Engineer: The target is the bacillithiol system redox-active protein YtxJ from Bacillales: MSELPLITSEEQWESWLEESRKQPLLLLKHSTQCPISAEAFEAFRAFSGTSQAKSVRMGVVTVIEHRPVSNAIAEQLQVKHESPQALLIKDGKAVWHASHWNVTQESLAQAVAAHT

The starting design is a 69-residue minibinder: SILTMIAARKKREAERLVKRAKAMGHETIDSEDEFKHSMEFFAVSDAKEQRNHLRMMQQIIDTLKRLVA

Modelled complex:
Amino acid sequence: MSELPLITSEEQWESWLEESRKQPLLLLKHSTQCPISAEAFEAFRAFSGTSQAKSVRMGVVTVIEHRPVSNAIAEQLQVKHESPQALLIKDGKAVWHASHWNVTQESLAQAVAAHT
Amino acid sequence: SILTMIAARKKREAERLVKRAKAMGHETIDSEDEFKHSMEFFAVSDAKEQRNHLRMMQQIIDTLKRLVA
Repeated sequence: MSELPLITSEEQWESWLEESRKQPLLLLKHSTQCPISAEAFEAFRAFSGTSQAKSVRMGVVTVIEHRPVSNAIAEQLQVKHESPQALLIKDGKAVWHASHWNVTQESLAQAVAAHT
Repeated sequence: SILTMIAARKKREAERLVKRAKAMGHETIDSEDEFKHSMEFFAVSDAKEQRNHLRMMQQIIDTLKRLVA
């Protein structure tokens, strides 16, 4: 099982945002202290191992440990911060997002299929 | 209902723990968000799902307790 990349700085986030112009980015905002987020993280990781995930670049922000990155994501994408929150980003814009119990392997697959 | 009374008690406990954690300098925004979400879904759920949401609320409370310990 491959490890999911962590985005730990605003500079790294800006690079990922720019790369979203070439390949869609599927991002999870994950709280390491929270049980709903832990379940969402497991779903996100399971999805990363599927053939459907090959069309997107997947990454994680641990929002407690990297609050400035989490704040920048919410501001730049104009999506209210929630945790857990999954976002599908194309051309620097959030084209889909879901939060809390709506972050599932099924919802991630449906979002990727609909926008890629 | 008994489940509603339990949820209300957990909400008050979580609020007290959040105040203590903030006073100690901990960030609690994500725990507050998840607790609020669990309470909102509790309110519209049947008894089986209500018990699941109570379990999640308790896990958040336990996390907050570790922060203030």

Where do they meet?

Analyst: The binder's second and third helices and a loop face the target's Ser31 to Ser37 stretch, along with its Arg67, His81 to Ser83, His100 and Trp101. Every structure and outcome here is a computed prediction, not a laboratory measurement. Each mutant is built on and compared with the baseline, the best design so far.

Engineer: Take His37→Ile in helix 2 with His53→Leu in helix 3. What do those histidines do?

Analyst: His37 hydrogen-bonds to and rests against target His100, while His53 only grazes target Trp101. The pair is expected to help, and becomes the baseline. Ile37 contacts both target rings, and Leu53 settles against Trp101. Better nonpolar cover for the tryptophan probably outweighs the lost hydrogen bond, though neither replacement can be credited alone.

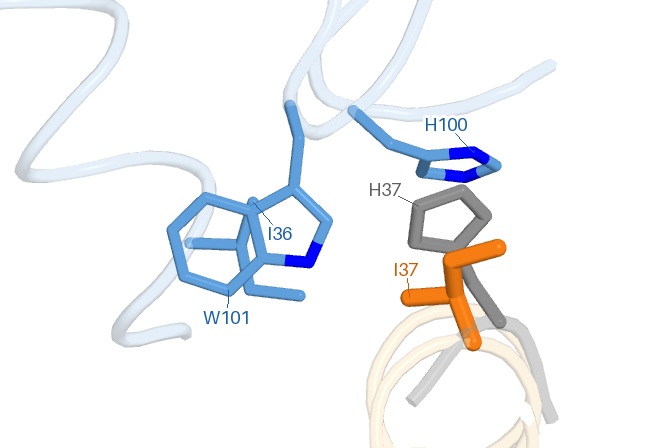
His37→Ile near target Ile36, His100 and Trp101, with the old side chain gray, the new one orange and target residues blue. Throughout, dashed lines are the polar contacts of just the one model drawn; the discussion ignores those that don't recur across predictions.

Engineer: In the binder's loop, Glu27 lies against target Arg67 and forms a salt bridge with it. What about Glu27→Asp?

Analyst: Predicted affinity rises sharply, and Asp27 is carried forward. The salt bridge survives, and binder Ile29 now packs against Arg67. A side chain shorter by one carbon may hold the same charge pair while letting its neighbor approach.

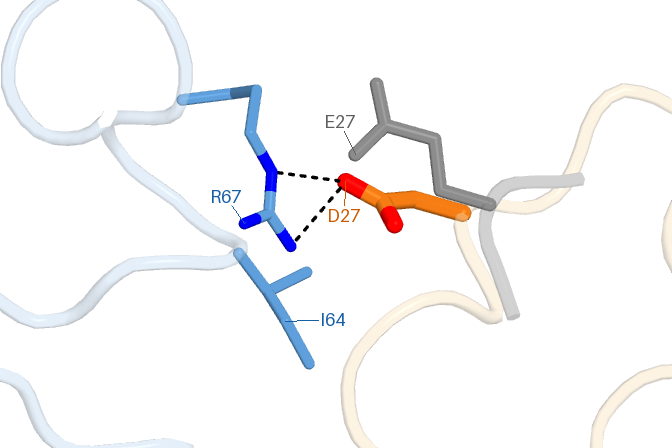
Glu27→Asp beside target Ile64 and Arg67.

Engineer: The binder's Ser31, in helix 2, scarcely reaches target Gln33 and Cys34. How does Ser31→Lys fare?

Analyst: It is superior by the score and joins the baseline. Lys31 lies along target Gln33 and hydrogen-bonds to it, although binder Thr63 stops packing there. Lysine's length likely brings a donor to a partner that serine hardly engages.

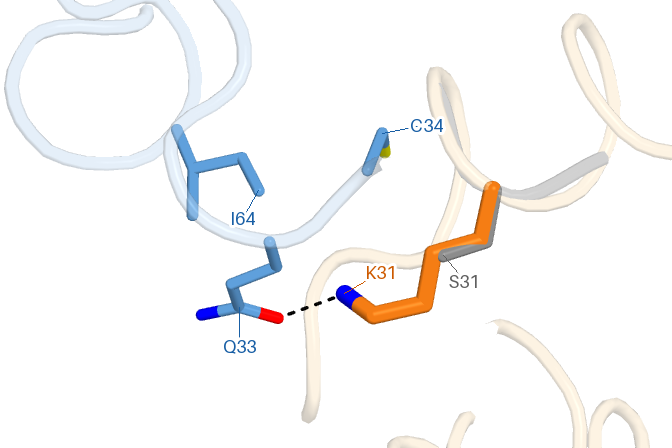
Binder Ser31→Lys with target Gln33, Cys34 and Ile64.

Engineer: And Glu34→Phe, in the same helix?

Analyst: Glu34 sits against target Cys34 and Ile36 and hydrogen-bonds to the backbone of Ile36 and Ser37. The replacement is expected to hurt badly, and no reliable binding arrangement emerges. Those backbone groups lie at the start of a target helix, where exposed amides favor a negatively charged acceptor. Glutamate probably caps that helix, which phenylalanine cannot do.

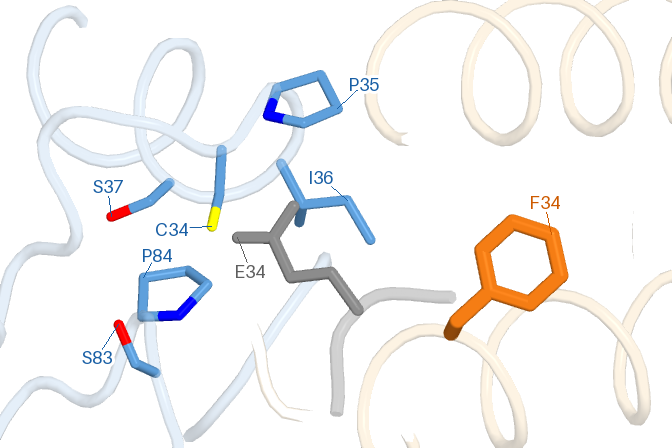
Glu34→Phe laid onto the baseline pose, near target Cys34, Ile36 and Ser37.

Engineer: Ser38 in helix 2 only brushes target Ile36 and Trp101. What does Ser38→Tyr do?

Analyst: Predicted affinity falls steeply. The mutant cannot be placed with confidence, so its contacts offer no explanation. Possibly the space suits a small residue and cannot hold a ring.

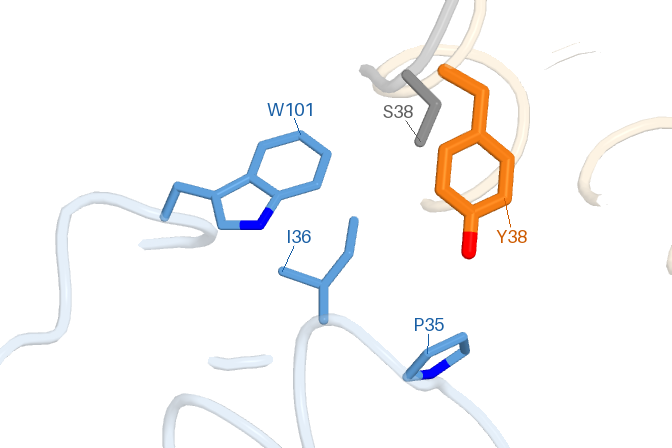
Ser38→Tyr near target Pro35, Ile36 and Trp101.

Engineer: Suppose Asp33→Ser comes with Glu34→Leu.

Analyst: Asp33, also in helix 2, hydrogen-bonds to the target's Ser83 backbone and to His100, against which it packs. Glu34 holds the backbone of target Ile36 and Ser37. By the score this mutant is far inferior, and its position is uncertain. Removing both carboxylates likely undoes both polar anchors, but their shares cannot be separated.

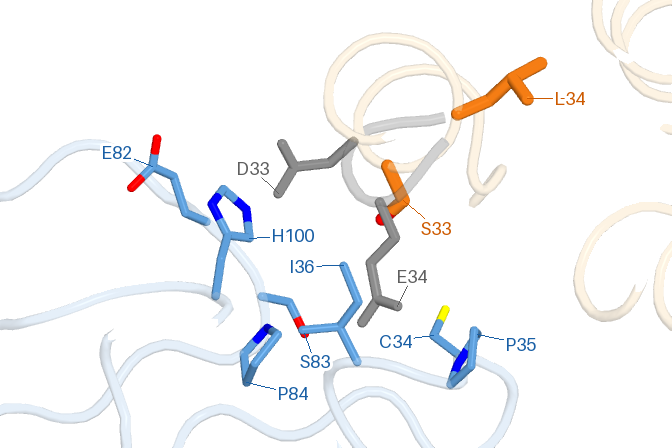
Asp33→Ser and Glu34→Leu overlaid on the baseline pose, with target Ile36, Ser83 and His100.

Engineer: Besides bonding to target Ser83 and His100, Asp33 sits near the like charge of target Glu82. What happens with Asp33→His?

Analyst: That is expected to hurt greatly. No dependable complex is predicted. Aspartate's compact hydrogen-bonding geometry seems to matter more than any repulsion from Glu82.

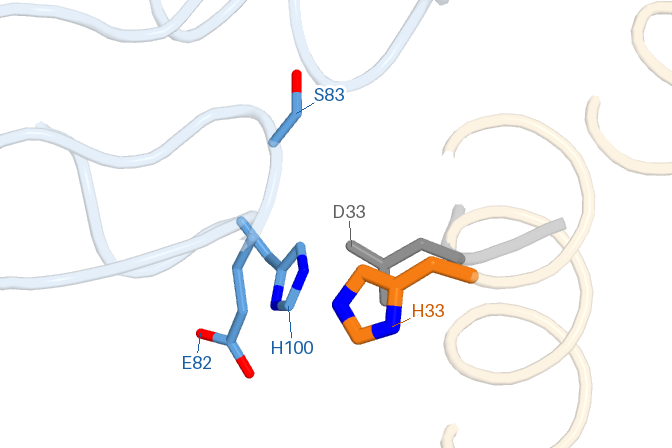
Asp33→His beside target Glu82, Ser83 and His100.

Engineer: Further along helix 2, Ile37 touches target His100 and Trp101, and Phe41 touches Trp101. How about Ile37→Leu with Phe41→Lys?

Analyst: Predicted affinity falls, so the baseline stands. Both new residues keep those partners, but binder Asp33 loses its bond to target Ser83, and binder Met56 and Gln59 lose contact with target Trp101 and Pro35, respectively. Altered shape or charge near the tryptophan may shift the binder, through either replacement or both.

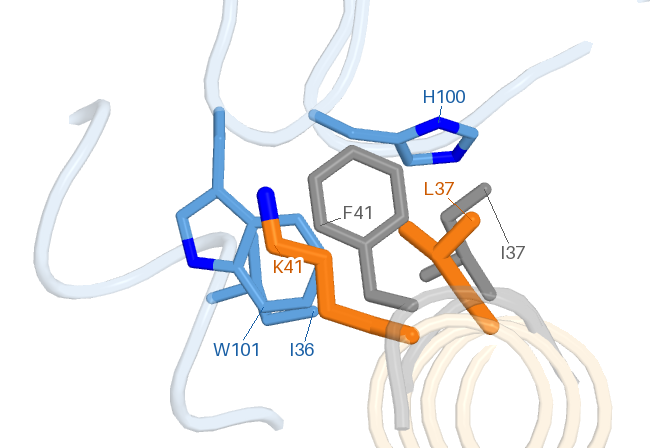
Ile37→Leu and Phe41→Lys with target Ile36, His100 and Trp101.

Engineer: What of Asp27→Lys together with Asp30→Glu?

Analyst: Both aspartates form salt bridges with target Arg67. Asp30, in helix 2, also hydrogen-bonds to target His81 and nestles against target Ser31 and Ser83. The mutant is markedly inferior by the score, with no convincing placement. Lysine could repel the arginine, and the longer glutamate could overshoot its partners.

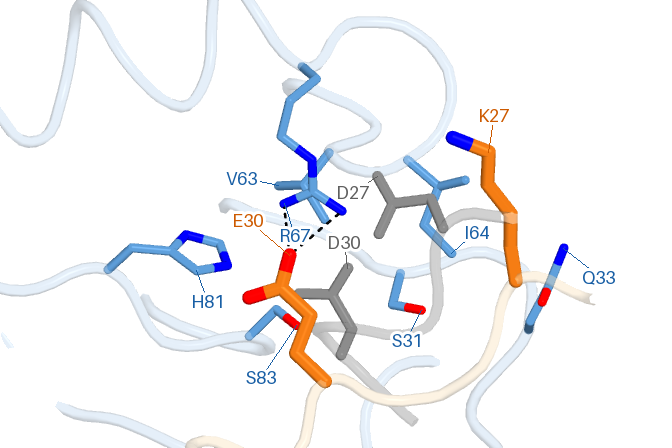
Asp27→Lys and Asp30→Glu near target Ser31, Arg67, His81 and Ser83.

Engineer: Lys31 has both packing and a hydrogen bond with target Gln33. What follows from Lys31→Ile?

Analyst: It is expected to hurt. Ile31 still touches Gln33, but its hydrocarbon side chain cannot hydrogen-bond, which probably accounts for the decline.

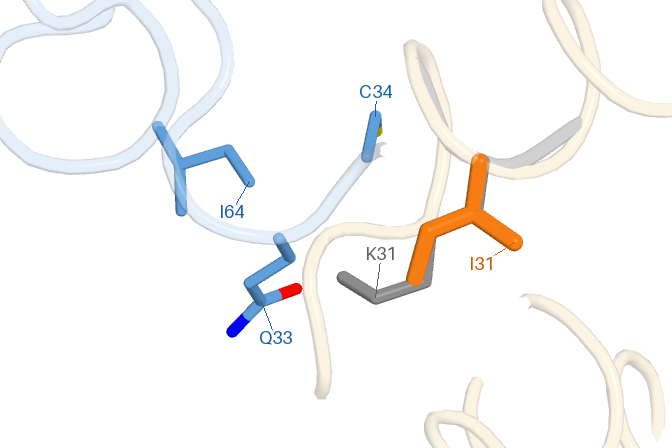
Lys31→Ile beside target Gln33, Cys34 and Ile64.

Engineer: Back at Asp33, bonded to target Ser83 and His100 and close to Glu82, how does Asp33→Arg compare?

Analyst: There is a large fall in predicted affinity, and the binder finds no trustworthy position. Although arginine complements Glu82 in charge, it is probably too long for this spot and cannot accept hydrogen bonds as aspartate does.

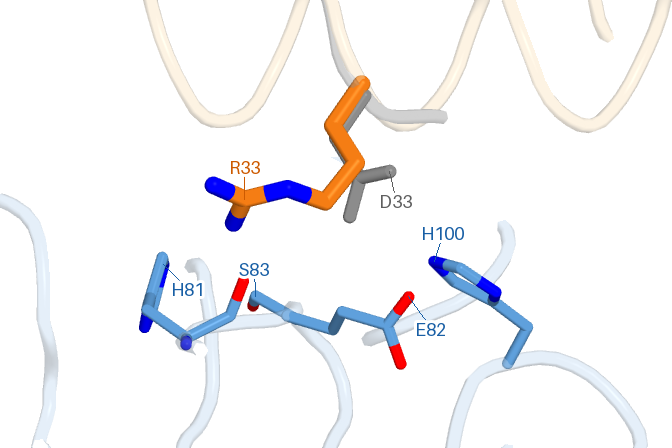
Asp33→Arg placed on the baseline pose, with target His81, Glu82, Ser83 and His100.

Engineer: And Glu34→Trp, where glutamate meets the backbone of target Ile36 and Ser37?

Analyst: Far inferior by the score, with the docking left unresolved. Like phenylalanine, tryptophan adds bulk and presumably leaves those backbone amides without an acceptor.

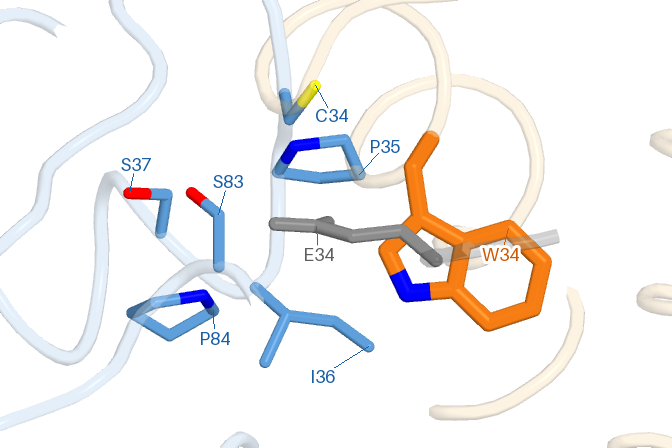
Glu34→Trp superimposed on the baseline pose, near target Cys34, Ile36 and Ser37.

Engineer: Asp33→Lys puts a flexible amine where aspartate bonds to target Ser83 and His100. What is predicted?

Analyst: This is expected to hurt severely, and it yields no credible bound arrangement. Alongside histidine and arginine, it suggests that a possible attraction to target Glu82 cannot repay the loss of aspartate's fit.

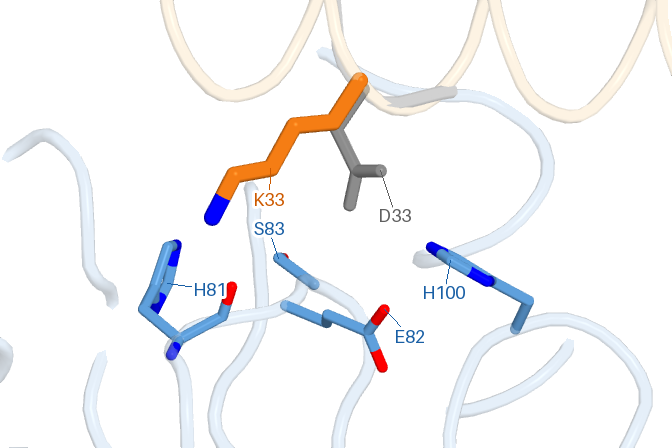
Asp33→Lys laid onto the baseline pose, beside target Glu82, Ser83 and His100.

Engineer: Consider Lys31→Leu with Glu34→Leu. The lysine bonds to target Gln33, the glutamate to target Ile36 and Ser37.

Analyst: Predicted affinity falls a long way. Leu31 still packs against target Gln33, and Leu34 against target Cys34 and Ile36, but the hydrogen bonds at both positions vanish. Binder Asp33 also loses its bond to target Ser83. Nonpolar contact apparently cannot substitute for this polar network.

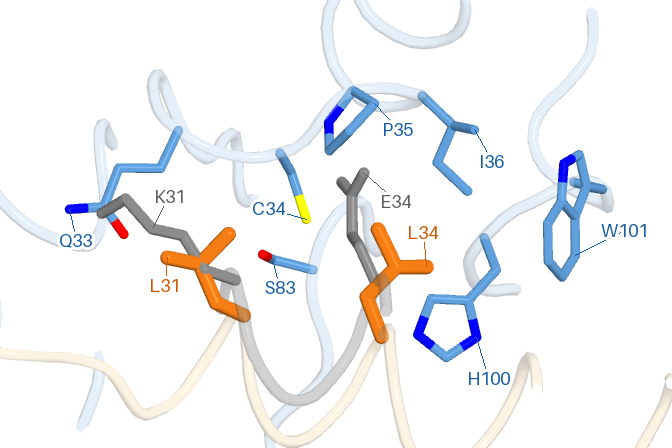
Lys31→Leu and Glu34→Leu with target Gln33, Cys34, Ile36 and Ser83.

Engineer: What about Asp27→Asn with Lys31→His, changing the partners of target Arg67 and Gln33?

Analyst: The score rates that mutant inferior. His31 keeps the packing and hydrogen bond to Gln33, but Asn27 hardly reaches Arg67. Binder Ile29 moves from target Arg67 to His81, binder Asp30 trades packing for a hydrogen bond at target Ser83, and binder Thr63 bonds to the target's Gln33 backbone. The missing salt bridge plausibly outweighs these gains, though it is not isolated here.

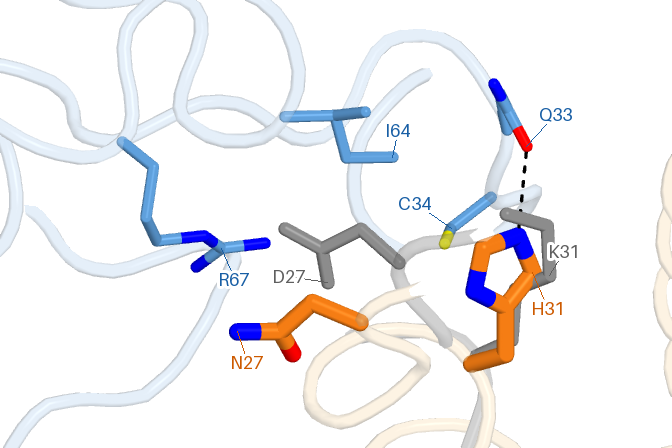
Asp27→Asn and Lys31→His near target Gln33, Cys34, Ile64 and Arg67.

Engineer: And Asp27→Trp alone, at the salt bridge to target Arg67?

Analyst: It is expected to hurt substantially, and no clear binding mode remains. Losing the charge pair is a likely cause, and the large ring may also crowd the loop.

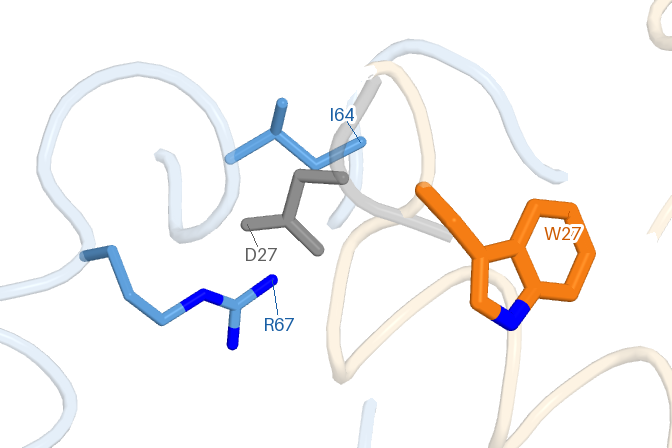
Asp27→Trp overlaid on the baseline pose, with target Ile64 and Arg67.

Engineer: Asp30 engages target Ser31, Arg67, His81 and Ser83, while binder Ser38 skims target Ile36 and Trp101. How does Asp30→Glu with Ser38→Ile do?

Analyst: Predicted affinity falls heavily, and the complex is too uncertain to read contacts from. Both side chains grow, so crowding at either site is possible. Neither replacement appears alone, which leaves the cause open.

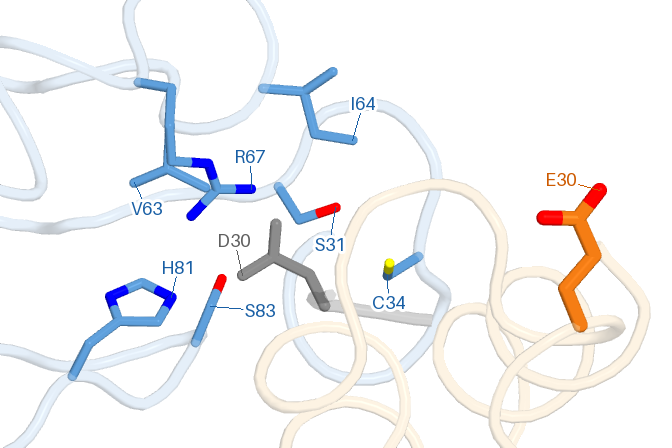
Asp30→Glu placed on the baseline pose, among target Ser31, Arg67, His81 and Ser83.

Engineer: What about Lys31→Gln with Phe41→Val, at the contacts with target Gln33 and Trp101?

Analyst: The combination is inferior by the score. Gln31 retains the hydrogen bond to Gln33 but loses the packing, and Val41 still touches Trp101. Smaller side chains may bury less surface at either position.

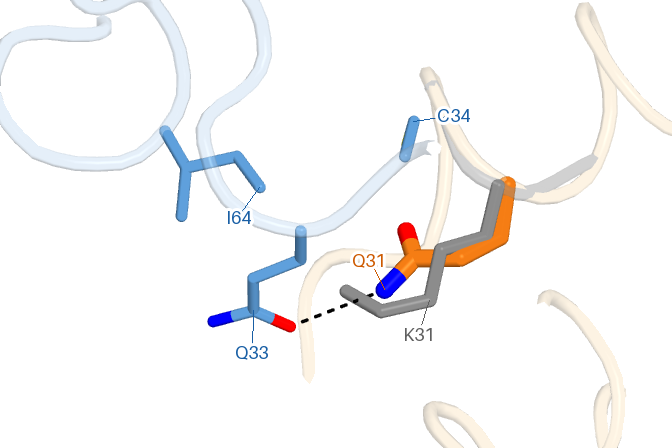
Lys31→Gln beside target Gln33, Cys34 and Ile64.

Engineer: And Glu34→Val, replacing the side chain that lies against target Cys34 and bonds to Ile36 and Ser37?

Analyst: Valine is expected to hurt a great deal, leaving the binder without a reliable placement. Small and large nonpolar residues both fare poorly here, which points to the missing carboxylate more than to bulk.

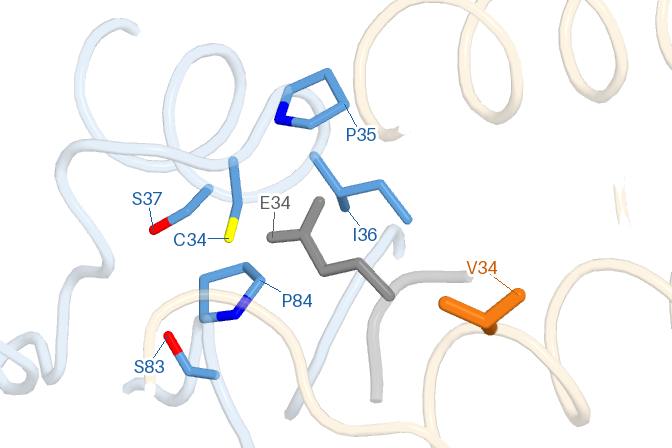
Glu34→Val superimposed on the baseline pose, near target Cys34, Ile36 and Ser37.

Engineer: Which design ranks highest overall?

Analyst: The one carrying Glu27→Asp, Ser31→Lys, His37→Ile and His53→Leu. It is far superior to the start by the score, and its interface is confidently predicted.

Its sequence is: SILTMIAARKKREAERLVKRAKAMGHDTIDKEDEFKISMEFFAVSDAKEQRNLLRMMQQIIDTLKRLVA

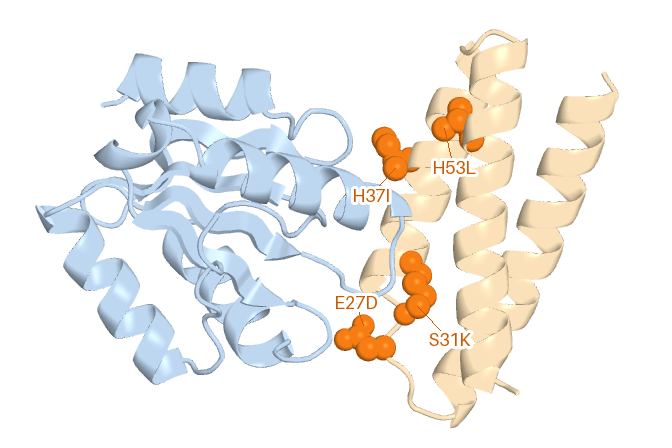
The whole final complex, with the target pale blue, the binder pale orange and side chains that differ from the start as orange spheres.

Engineer: So what does this target want from a binder?

Analyst: The predictions favor precisely placed acids. Binder Asp27 and Asp30 pair with target Arg67, with aspartate preferred over glutamate at 27. Binder Asp33 bonds to target Ser83 and His100, and binder Glu34 appears to cap the target helix at Ile36 and Ser37. Position 31 does best with lysine, which both packs against and hydrogen-bonds to target Gln33.

They also favor a nonpolar patch, with binder Ile37, Phe41, Leu53 and Met56 around target Trp101, while binder Met56, Gln59 and Ile60 cover target Pro35. They disfavor nonpolar residues at 34, losing the negative charge at 27, bulk at 38, and histidine or a positive charge at 33, despite the target's nearby Glu82.